# A nanobody on the strand edge and helix of a cysteine hydrolase

## The surface beneath the binder

The binder covers a patch where an exposed loop runs into a strand, flanked by a helix carrying charges of both signs. The patch is mixed: greasy side chains, serines, lysines, and stretches of backbone open to hydrogen bonding. The target is a cysteine hydrolase family protein from *Enterocloster clostridioformis*, and the binder is a nanobody. Every structure and every effect on binding described here was computed by a structure prediction model; nothing was measured, and whether any of these designs really binds is unknown.

Target sequence: MNTALVIIDIQNDYFPQGKCELFQSEQALKVTKRLLEHFRERKLPIFYVQHISSEGAAFFLPNTKGVQLHKEIEPLSSEYIIVKHTPNSFHETTLQEKLTSLSIKNLVMCGMMTHMCVDTTGRSRKSSLRRQVV

Starting binder: QVQLVESGGGLVQAGGSLRLSCAASGFTLSNAIIHWYRQAPGKEREWVAAIIGGDDTTHYADSVKGRFTISRDNAKNTVYLQMNSLKPEDTAVYYCNVIVRVTPNYQDEYWGQGTQVTVSA

In the starting model, the binder's CDR3 did much of the polar work. The side chain of Arg101 hydrogen-bonded to the target's backbone at Pro75, Leu76 and Glu79, and that of Gln107 to the backbone of Ile81. Ile33 in CDR1 and Ile52 in CDR2 supplied greasy contact. Framework Arg45 and CDR3's Glu109 formed salt bridges with the target's Glu97 and Lys98. Each mutant below is compared with the parent sequence, meaning the best design so far.

## CDR3 and the loops beside it

The first mutant combined isoleucine 52 to serine, isoleucine 99 to aspartate, asparagine 105 to threonine and tyrosine 106 to asparagine. Following these substitutions, the binder was predicted to bind the target far more weakly, so the parent stayed. In the parent, Ile52 packed on the target's Ser78 and Leu102, and Ile99 on Tyr80 and Lys98. Asn105 packed on Gln68 and Leu69 and hydrogen-bonded to Leu69's backbone, while Tyr106 made only slight contact. The model found no reliable placement for the mutant, so its new contacts cannot be read. Replacing two greasy residues with polar ones probably hurt, but the four changes cannot be separated.

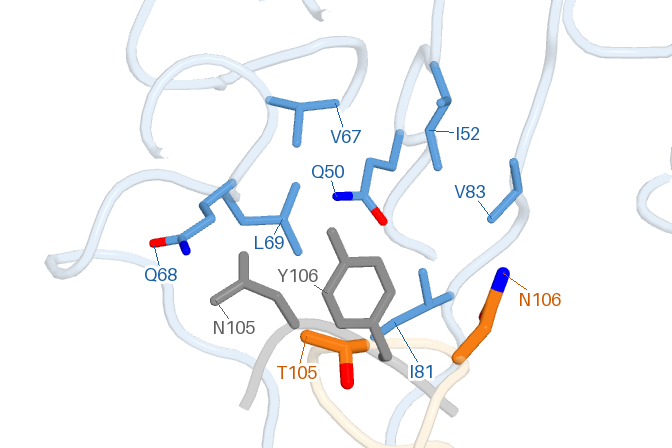
Asparagine 105 to threonine and tyrosine 106 to asparagine, with old side chains in gray, new ones in orange and target residues, including Gln68, Leu69 and Ile81, in blue. Throughout, dashed lines are the polar contacts of just the one model drawn; the text goes by what most predictions agree on, which may be fewer bonds.

The next mutant carried asparagine 31 to aspartate, isoleucine 33 to phenylalanine, aspartate 55 to asparagine and arginine 101 to isoleucine. Benchmarked against the parent sequence, it ranked far lower for predicted binding and was set aside. Asn31 had made a backbone hydrogen bond to the target's Ser77, Ile33 had packed on Ser78 and Tyr80, and Asp55 had paired with Lys43. Arg101 had held three backbone positions and packed on Ser77 and Ile81. Again no trustworthy pose emerged. One likely contributor is that isoleucine's side chain cannot hydrogen-bond as arginine's did.

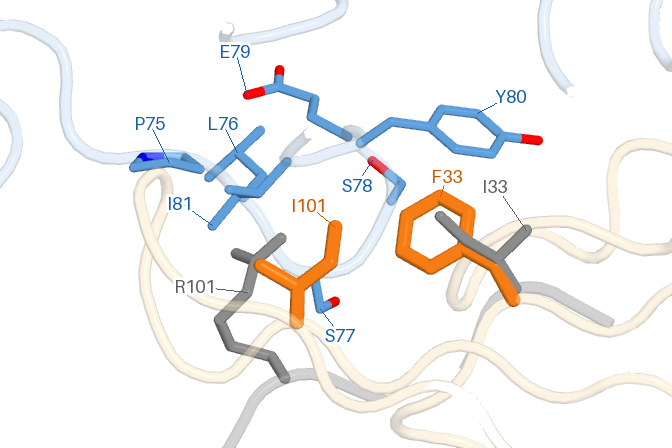
Arginine 101 to isoleucine and isoleucine 33 to phenylalanine, laid onto the earlier design's pose, with target residues including Pro75, Leu76, Glu79 and Tyr80.

Arginine 101 to tyrosine was then paired with glutamine 107 to leucine. In this variant, predicted recognition of the target was far poorer than in the parent sequence, which was kept. Both residues sit in CDR3, and both had used their side chains to bond to the target's backbone: Arg101 at Pro75, Leu76 and Glu79, Gln107 at Ile81. The model could not place the mutant with confidence. Leucine has no polar group to replace glutamine's, a plausible part of the loss, though the pair was never split.

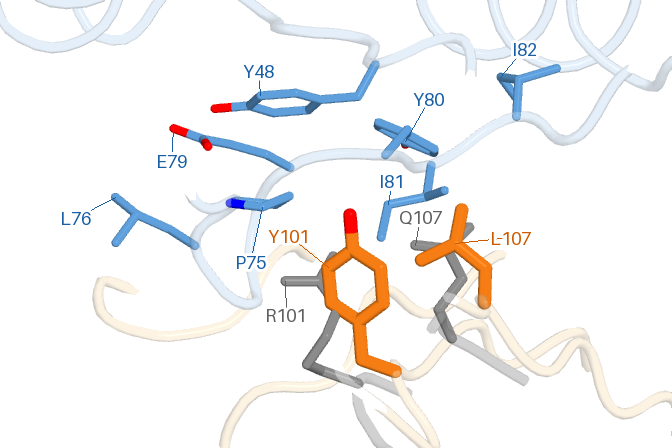
Arginine 101 to tyrosine and glutamine 107 to leucine, laid onto the earlier design's pose, with target residues including Pro75, Leu76, Glu79 and Ile81.

## The outer edge of CDR2

A single substitution followed, threonine 57 to isoleucine. The predicted binding call was a gain, and this mutant became the new parent. Thr57 had made no steady contact with the target, whereas Ile57 packed on the target's Lys43. Lysine is charged only at its tip, and the larger, greasier isoleucine probably found company along the rest of its side chain.

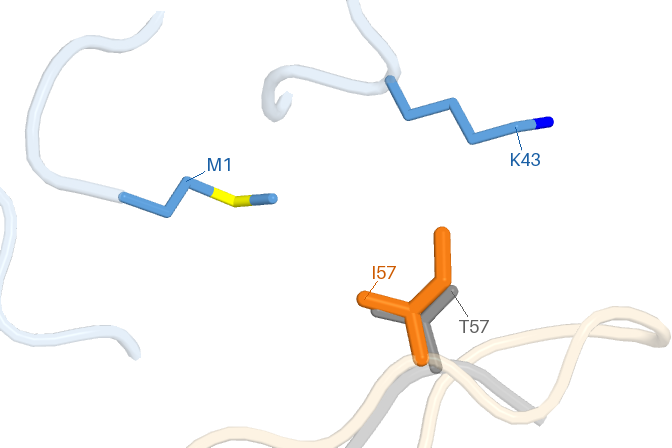
Threonine 57 to isoleucine, shown with the target's Met1 and Lys43.

## Position 106 and the neighboring loops

Tyrosine 106 to leucine, in CDR3, was tested alone. The substitution was predicted to make the binder bind the target much worse, and the parent was retained. Tyr106 had only grazed the target's Asn63 and Ile81, and Leu106 still grazed Ile81. Elsewhere, the binder's Trp47 lost its hydrogen bond to the backbone of the target's Ser101. These small changes do not fully explain so large a drop.

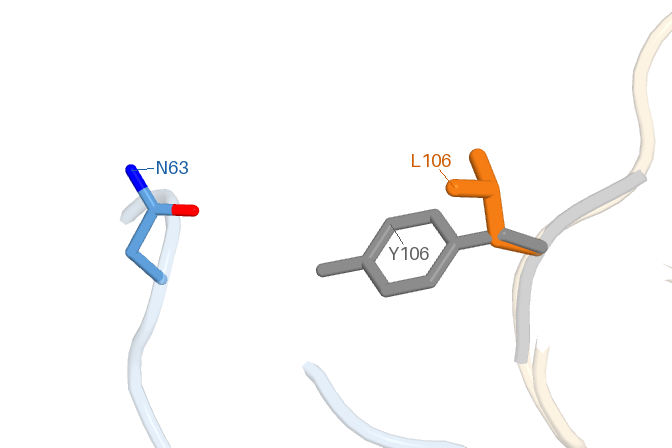
Tyrosine 106 to leucine, shown with the target's Asn63.

Another mutant joined isoleucine 33 to phenylalanine, isoleucine 52 to tyrosine, aspartate 55 to glutamate and asparagine 97 to histidine. The outcome was a much weaker predicted complex, and the parent stood. Ile33 had packed on the target's Ser78 and Tyr80, Ile52 on Ser78 and Leu102; Asp55 had paired with Lys43, and Asn97 lay lightly near Lys98. The mutant's pose was too uncertain to interpret. Since glutamate keeps aspartate's charge, crowding by the two bulkier aromatic residues is a more natural suspicion, but remains unproven.

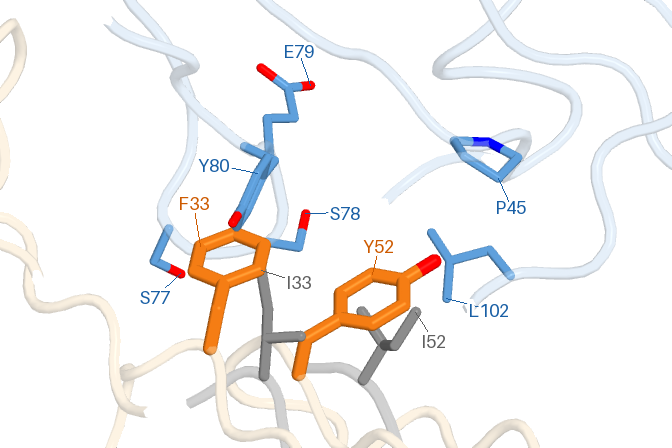
Isoleucine 33 to phenylalanine and isoleucine 52 to tyrosine, with target residues including Ser78, Tyr80 and Leu102.

Asparagine 31 to arginine was combined with tyrosine 106 to asparagine. Following these substitutions, the binder was predicted to bind the target more weakly, and it was not carried forward. Arg31, in CDR1, made a backbone hydrogen bond to the target's Ser77, which Asn31 had only brushed in this parent. Asn106 kept a faint contact with Ile81 but lost the one with Asn63. The contacts alone do not account for the result.

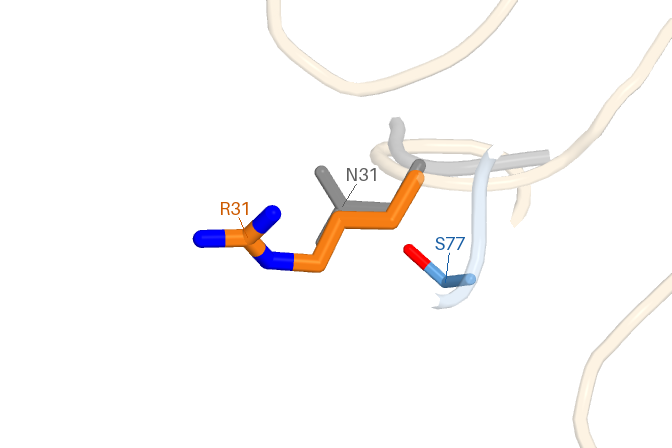
Asparagine 31 to arginine, shown with the target's Ser77.

## The tip of CDR2

Here isoleucine 52 to leucine came together with glycine 54 to alanine. Benchmarked against the parent sequence, the variant ranked higher for predicted binding and replaced it. Leu52 kept its packing on the target's Ser78 but gave up Leu102. Residue 54, previously without steady contact, now made a backbone hydrogen bond to Ser77. Gln107 also gained a bond to Glu79's backbone and packing on Tyr80, and the binder's Tyr37 packed on Ser101. Against this, Asp55 lost its salt bridge with Lys43, Trp47 its bond to Ser101's backbone, and Arg101 its packing on Ser77. The gains presumably outweighed the losses, but neither substitution can claim them alone.

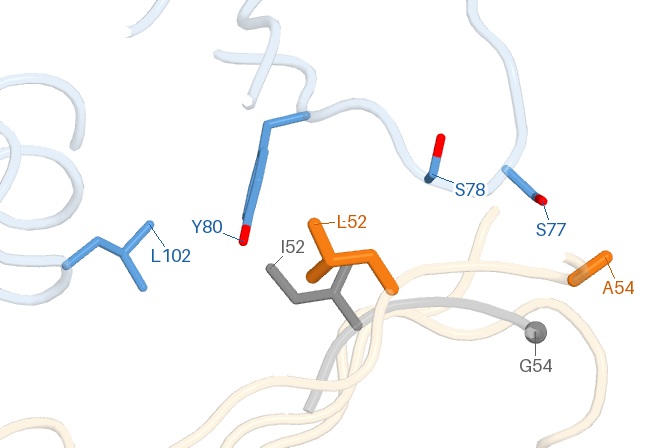
Isoleucine 52 to leucine and glycine 54 to alanine, with the target's Ser77, Ser78, Tyr80 and Leu102.

Next came isoleucine 33 to leucine, glycine 53 to leucine, alanine 54 to proline and tyrosine 106 to phenylalanine. In this variant, predicted recognition of the target was poorer than in the parent sequence, which remained in place. Leu33 still packed on the target's Ser78 and Tyr80 but no longer on Glu79, and Leu53 touched the target as lightly as Gly53 had. Pro54 lost the backbone bond to Ser77, and Phe106 lost Tyr106's packing on the target's Ile52. His35 gained packing on Leu102, while Trp47 moved from Ser101 to Ser103. The missing bond at 54 may have contributed.

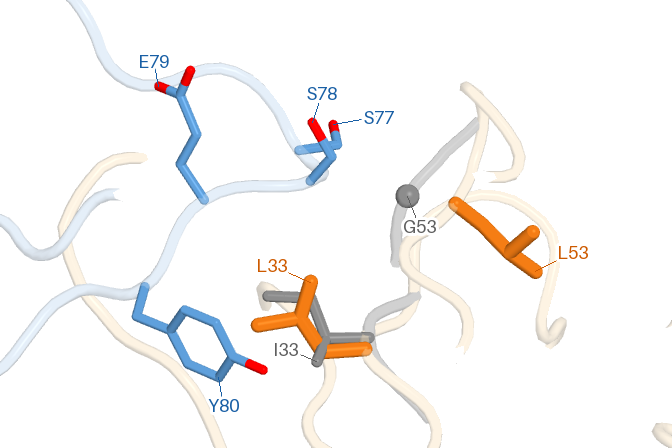
Isoleucine 33 to leucine and glycine 53 to leucine, with the target's Ser77, Ser78, Glu79 and Tyr80.

## Gln107 and the greasy contacts around it

Glutamine 107 to tryptophan was tried by itself. The predicted binding call was a large loss, leaving the parent unchanged. Gln107's side chain had bonded to the target's backbone at Glu79 and Ile81 while packing on Tyr80 and Ile81. Trp107 kept only the packing on Ile81 and made a backbone bond to Gln50. The whole pose shifted: Ile33 lost Ser78 and Tyr80, and His35 lost its hydrogen bond to Tyr80. Tryptophan is much larger than glutamine, and probably could not fit without displacing the binder.

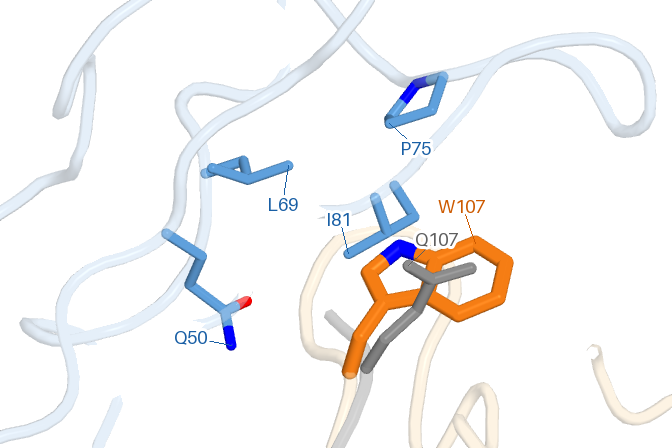
Glutamine 107 to tryptophan, the old binder laid onto the new pose, with the target's Gln50, Leu69, Pro75 and Ile81.

The following mutant brought asparagine 31 to leucine, isoleucine 33 to arginine, leucine 52 to tyrosine and glycine 53 to aspartate. Together they were predicted to make the binder bind the target much worse, and the parent held. Ile33 had packed on the target's Ser78, Glu79 and Tyr80, and Leu52 on Ser78; Asn31 and Gly53 had made only glancing contact. No dependable pose was returned. Putting a charged arginine where a greasy residue had packed is a likely fault, though not an isolated one.

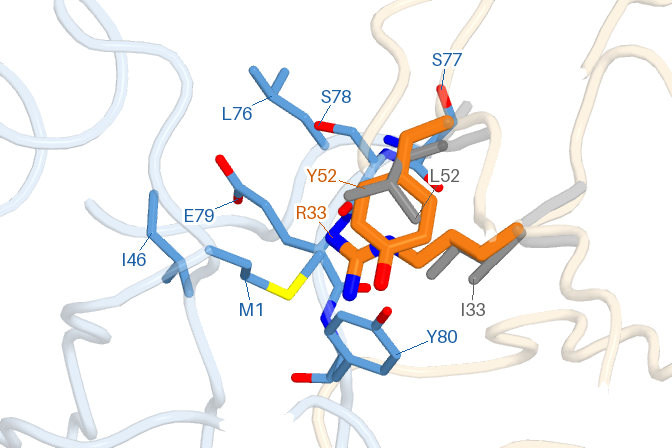
Isoleucine 33 to arginine and leucine 52 to tyrosine, laid onto the earlier design's pose, with target residues including Ser78, Glu79 and Tyr80.

## His59 and the periphery

Histidine 59 to leucine was a lone substitution at the end of CDR2. Its consequence for the modelled complex was a large loss, so the parent stayed. His59 had packed on the target's Met1, and its side chain had hydrogen-bonded to the backbone of Lys43. Leu59 only skimmed Pro45 and Leu102. Leucine's side chain cannot form hydrogen bonds, which probably explains part of the drop.

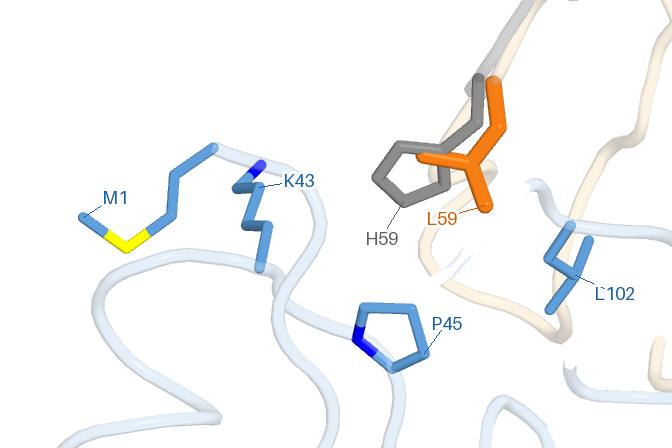
Histidine 59 to leucine, with the target's Met1, Lys43, Pro45 and Leu102.

Threonine 28 to serine changed a CDR1 residue. Following this substitution, the binder was predicted to bind the target about as strongly as before, and the parent was kept. Neither side chain made steady contact with the target, which fits the result.

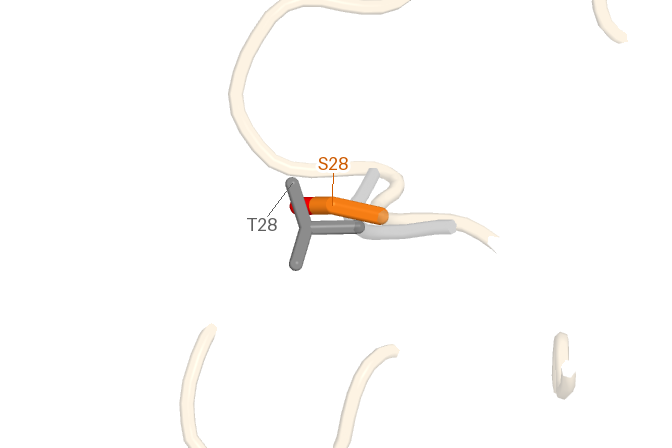
Threonine 28 to serine, with no target residue close enough to be drawn.

The same threonine 28 to serine returned alongside threonine 58 to isoleucine, threonine 103 to serine and tyrosine 106 to arginine. Benchmarked against the parent sequence, this mutant ranked higher for predicted binding and became the new parent. Residues 28, 58 and 103 had no steady contact before or after. Arg106 merely grazed the target's Ile81, where Tyr106 had packed on Ile52. The contacts therefore do not explain the gain. Serine 28 had made no difference alone, so the benefit more likely involves the other three.

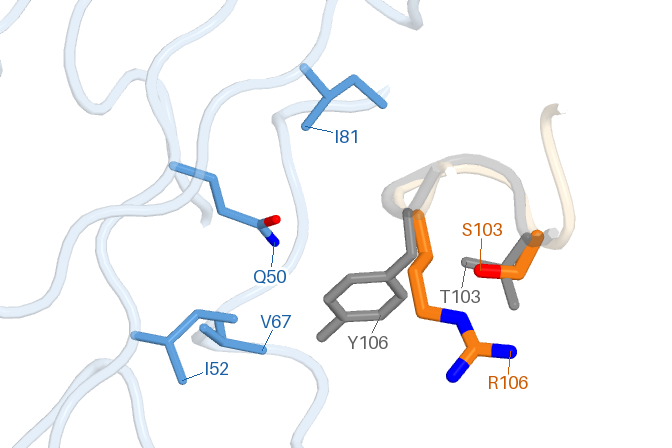
Tyrosine 106 to arginine and threonine 103 to serine, with the target's Gln50, Ile52, Val67 and Ile81.

## Gly53 and the Ile33–Leu52 pair

Glycine 53 to serine was made alone. In this variant, predicted recognition of the target was poorer than in the parent sequence, which was retained. Ser53 did pack on the target's Ser78, and Pro104 gained packing on Glu74. But Leu52 lost Ser78, Ala54 its backbone bond to Ser77, and His59 its bond to Lys43's backbone. Even a small side chain at 53 seems to have disturbed its neighbors.

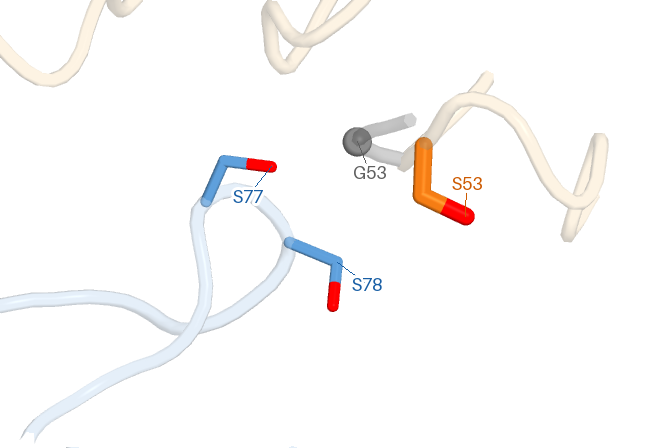
Glycine 53 to serine, with the target's Ser77 and Ser78.

Isoleucine 33 to valine was joined to leucine 52 to phenylalanine. The predicted binding call was a large loss, and the parent was unchanged. Ile33 had packed on the target's Ser78, Glu79 and Tyr80, and Leu52 on Ser78, but the mutant had no confident pose to compare. Valine is smaller than isoleucine and phenylalanine bulkier than leucine, so a poorer fit is likely, at one position or both.

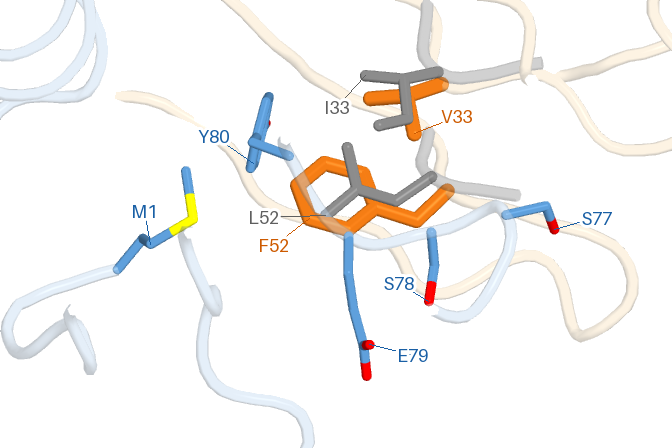
Isoleucine 33 to valine and leucine 52 to phenylalanine, with the target's Met1, Ser77, Ser78, Glu79 and Tyr80.

## What this target wants from a binder

The best design overall was the parent that emerged from the four-part mutant with arginine 106. It was predicted to bind far better than the starting binder.

Final binder: QVQLVESGGGLVQAGGSLRLSCAASGFSLSNAIIHWYRQAPGKEREWVAAILGADDIIHYADSVKGRFTISRDNAKNTVYLQMNSLKPEDTAVYYCNVIVRVSPNRQDEYWGQGTQVTVSA

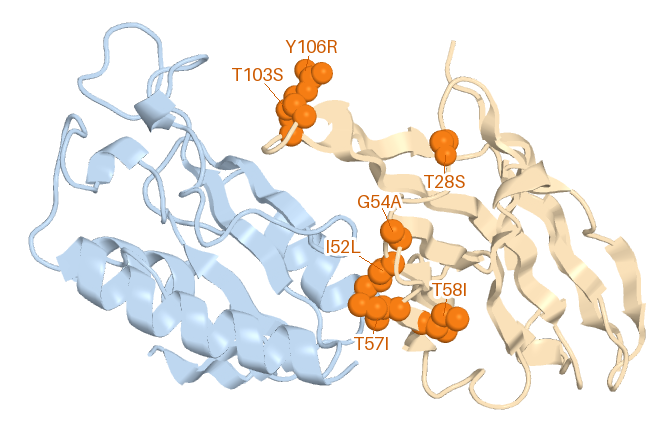
The whole final complex, target in pale blue and binder in pale orange, with side chains that differ from the start as orange spheres.

The predictions favor a binder that reads the target's exposed backbone with polar CDR3 side chains. Glutamine suits position 107: tryptophan failed there alone, and leucine failed in company. Arginine suits 101, where isoleucine and tyrosine both appeared in much weaker mutants, though never alone. Asn105 bonds to Leu69's backbone in the final model, but its own importance was not isolated.

Around this polar core, the predictions favor compact greasy residues: isoleucine at 33, leucine at 52 and isoleucine at 57. Only the last was shown to help by itself. Polar, charged or aromatic replacements at 33 or 52 appeared only in losing combinations, so they are best avoided, with that caveat. Histidine at 59 is better supported, since leucine alone cost a great deal.

At the CDR2 tip, the predictions favor glycine at 53 and alanine at 54, where the backbone bonds to Ser77. Position 106 is harder to read: leucine did badly alone, yet arginine belonged to a winning group. The salt bridges from Arg45 to Glu97 and from Glu109 to Lys98 persist in the final model and seem worth keeping, although neither was tested. The one from Asp55 to Lys43 vanished in an improved design, so it appears dispensable.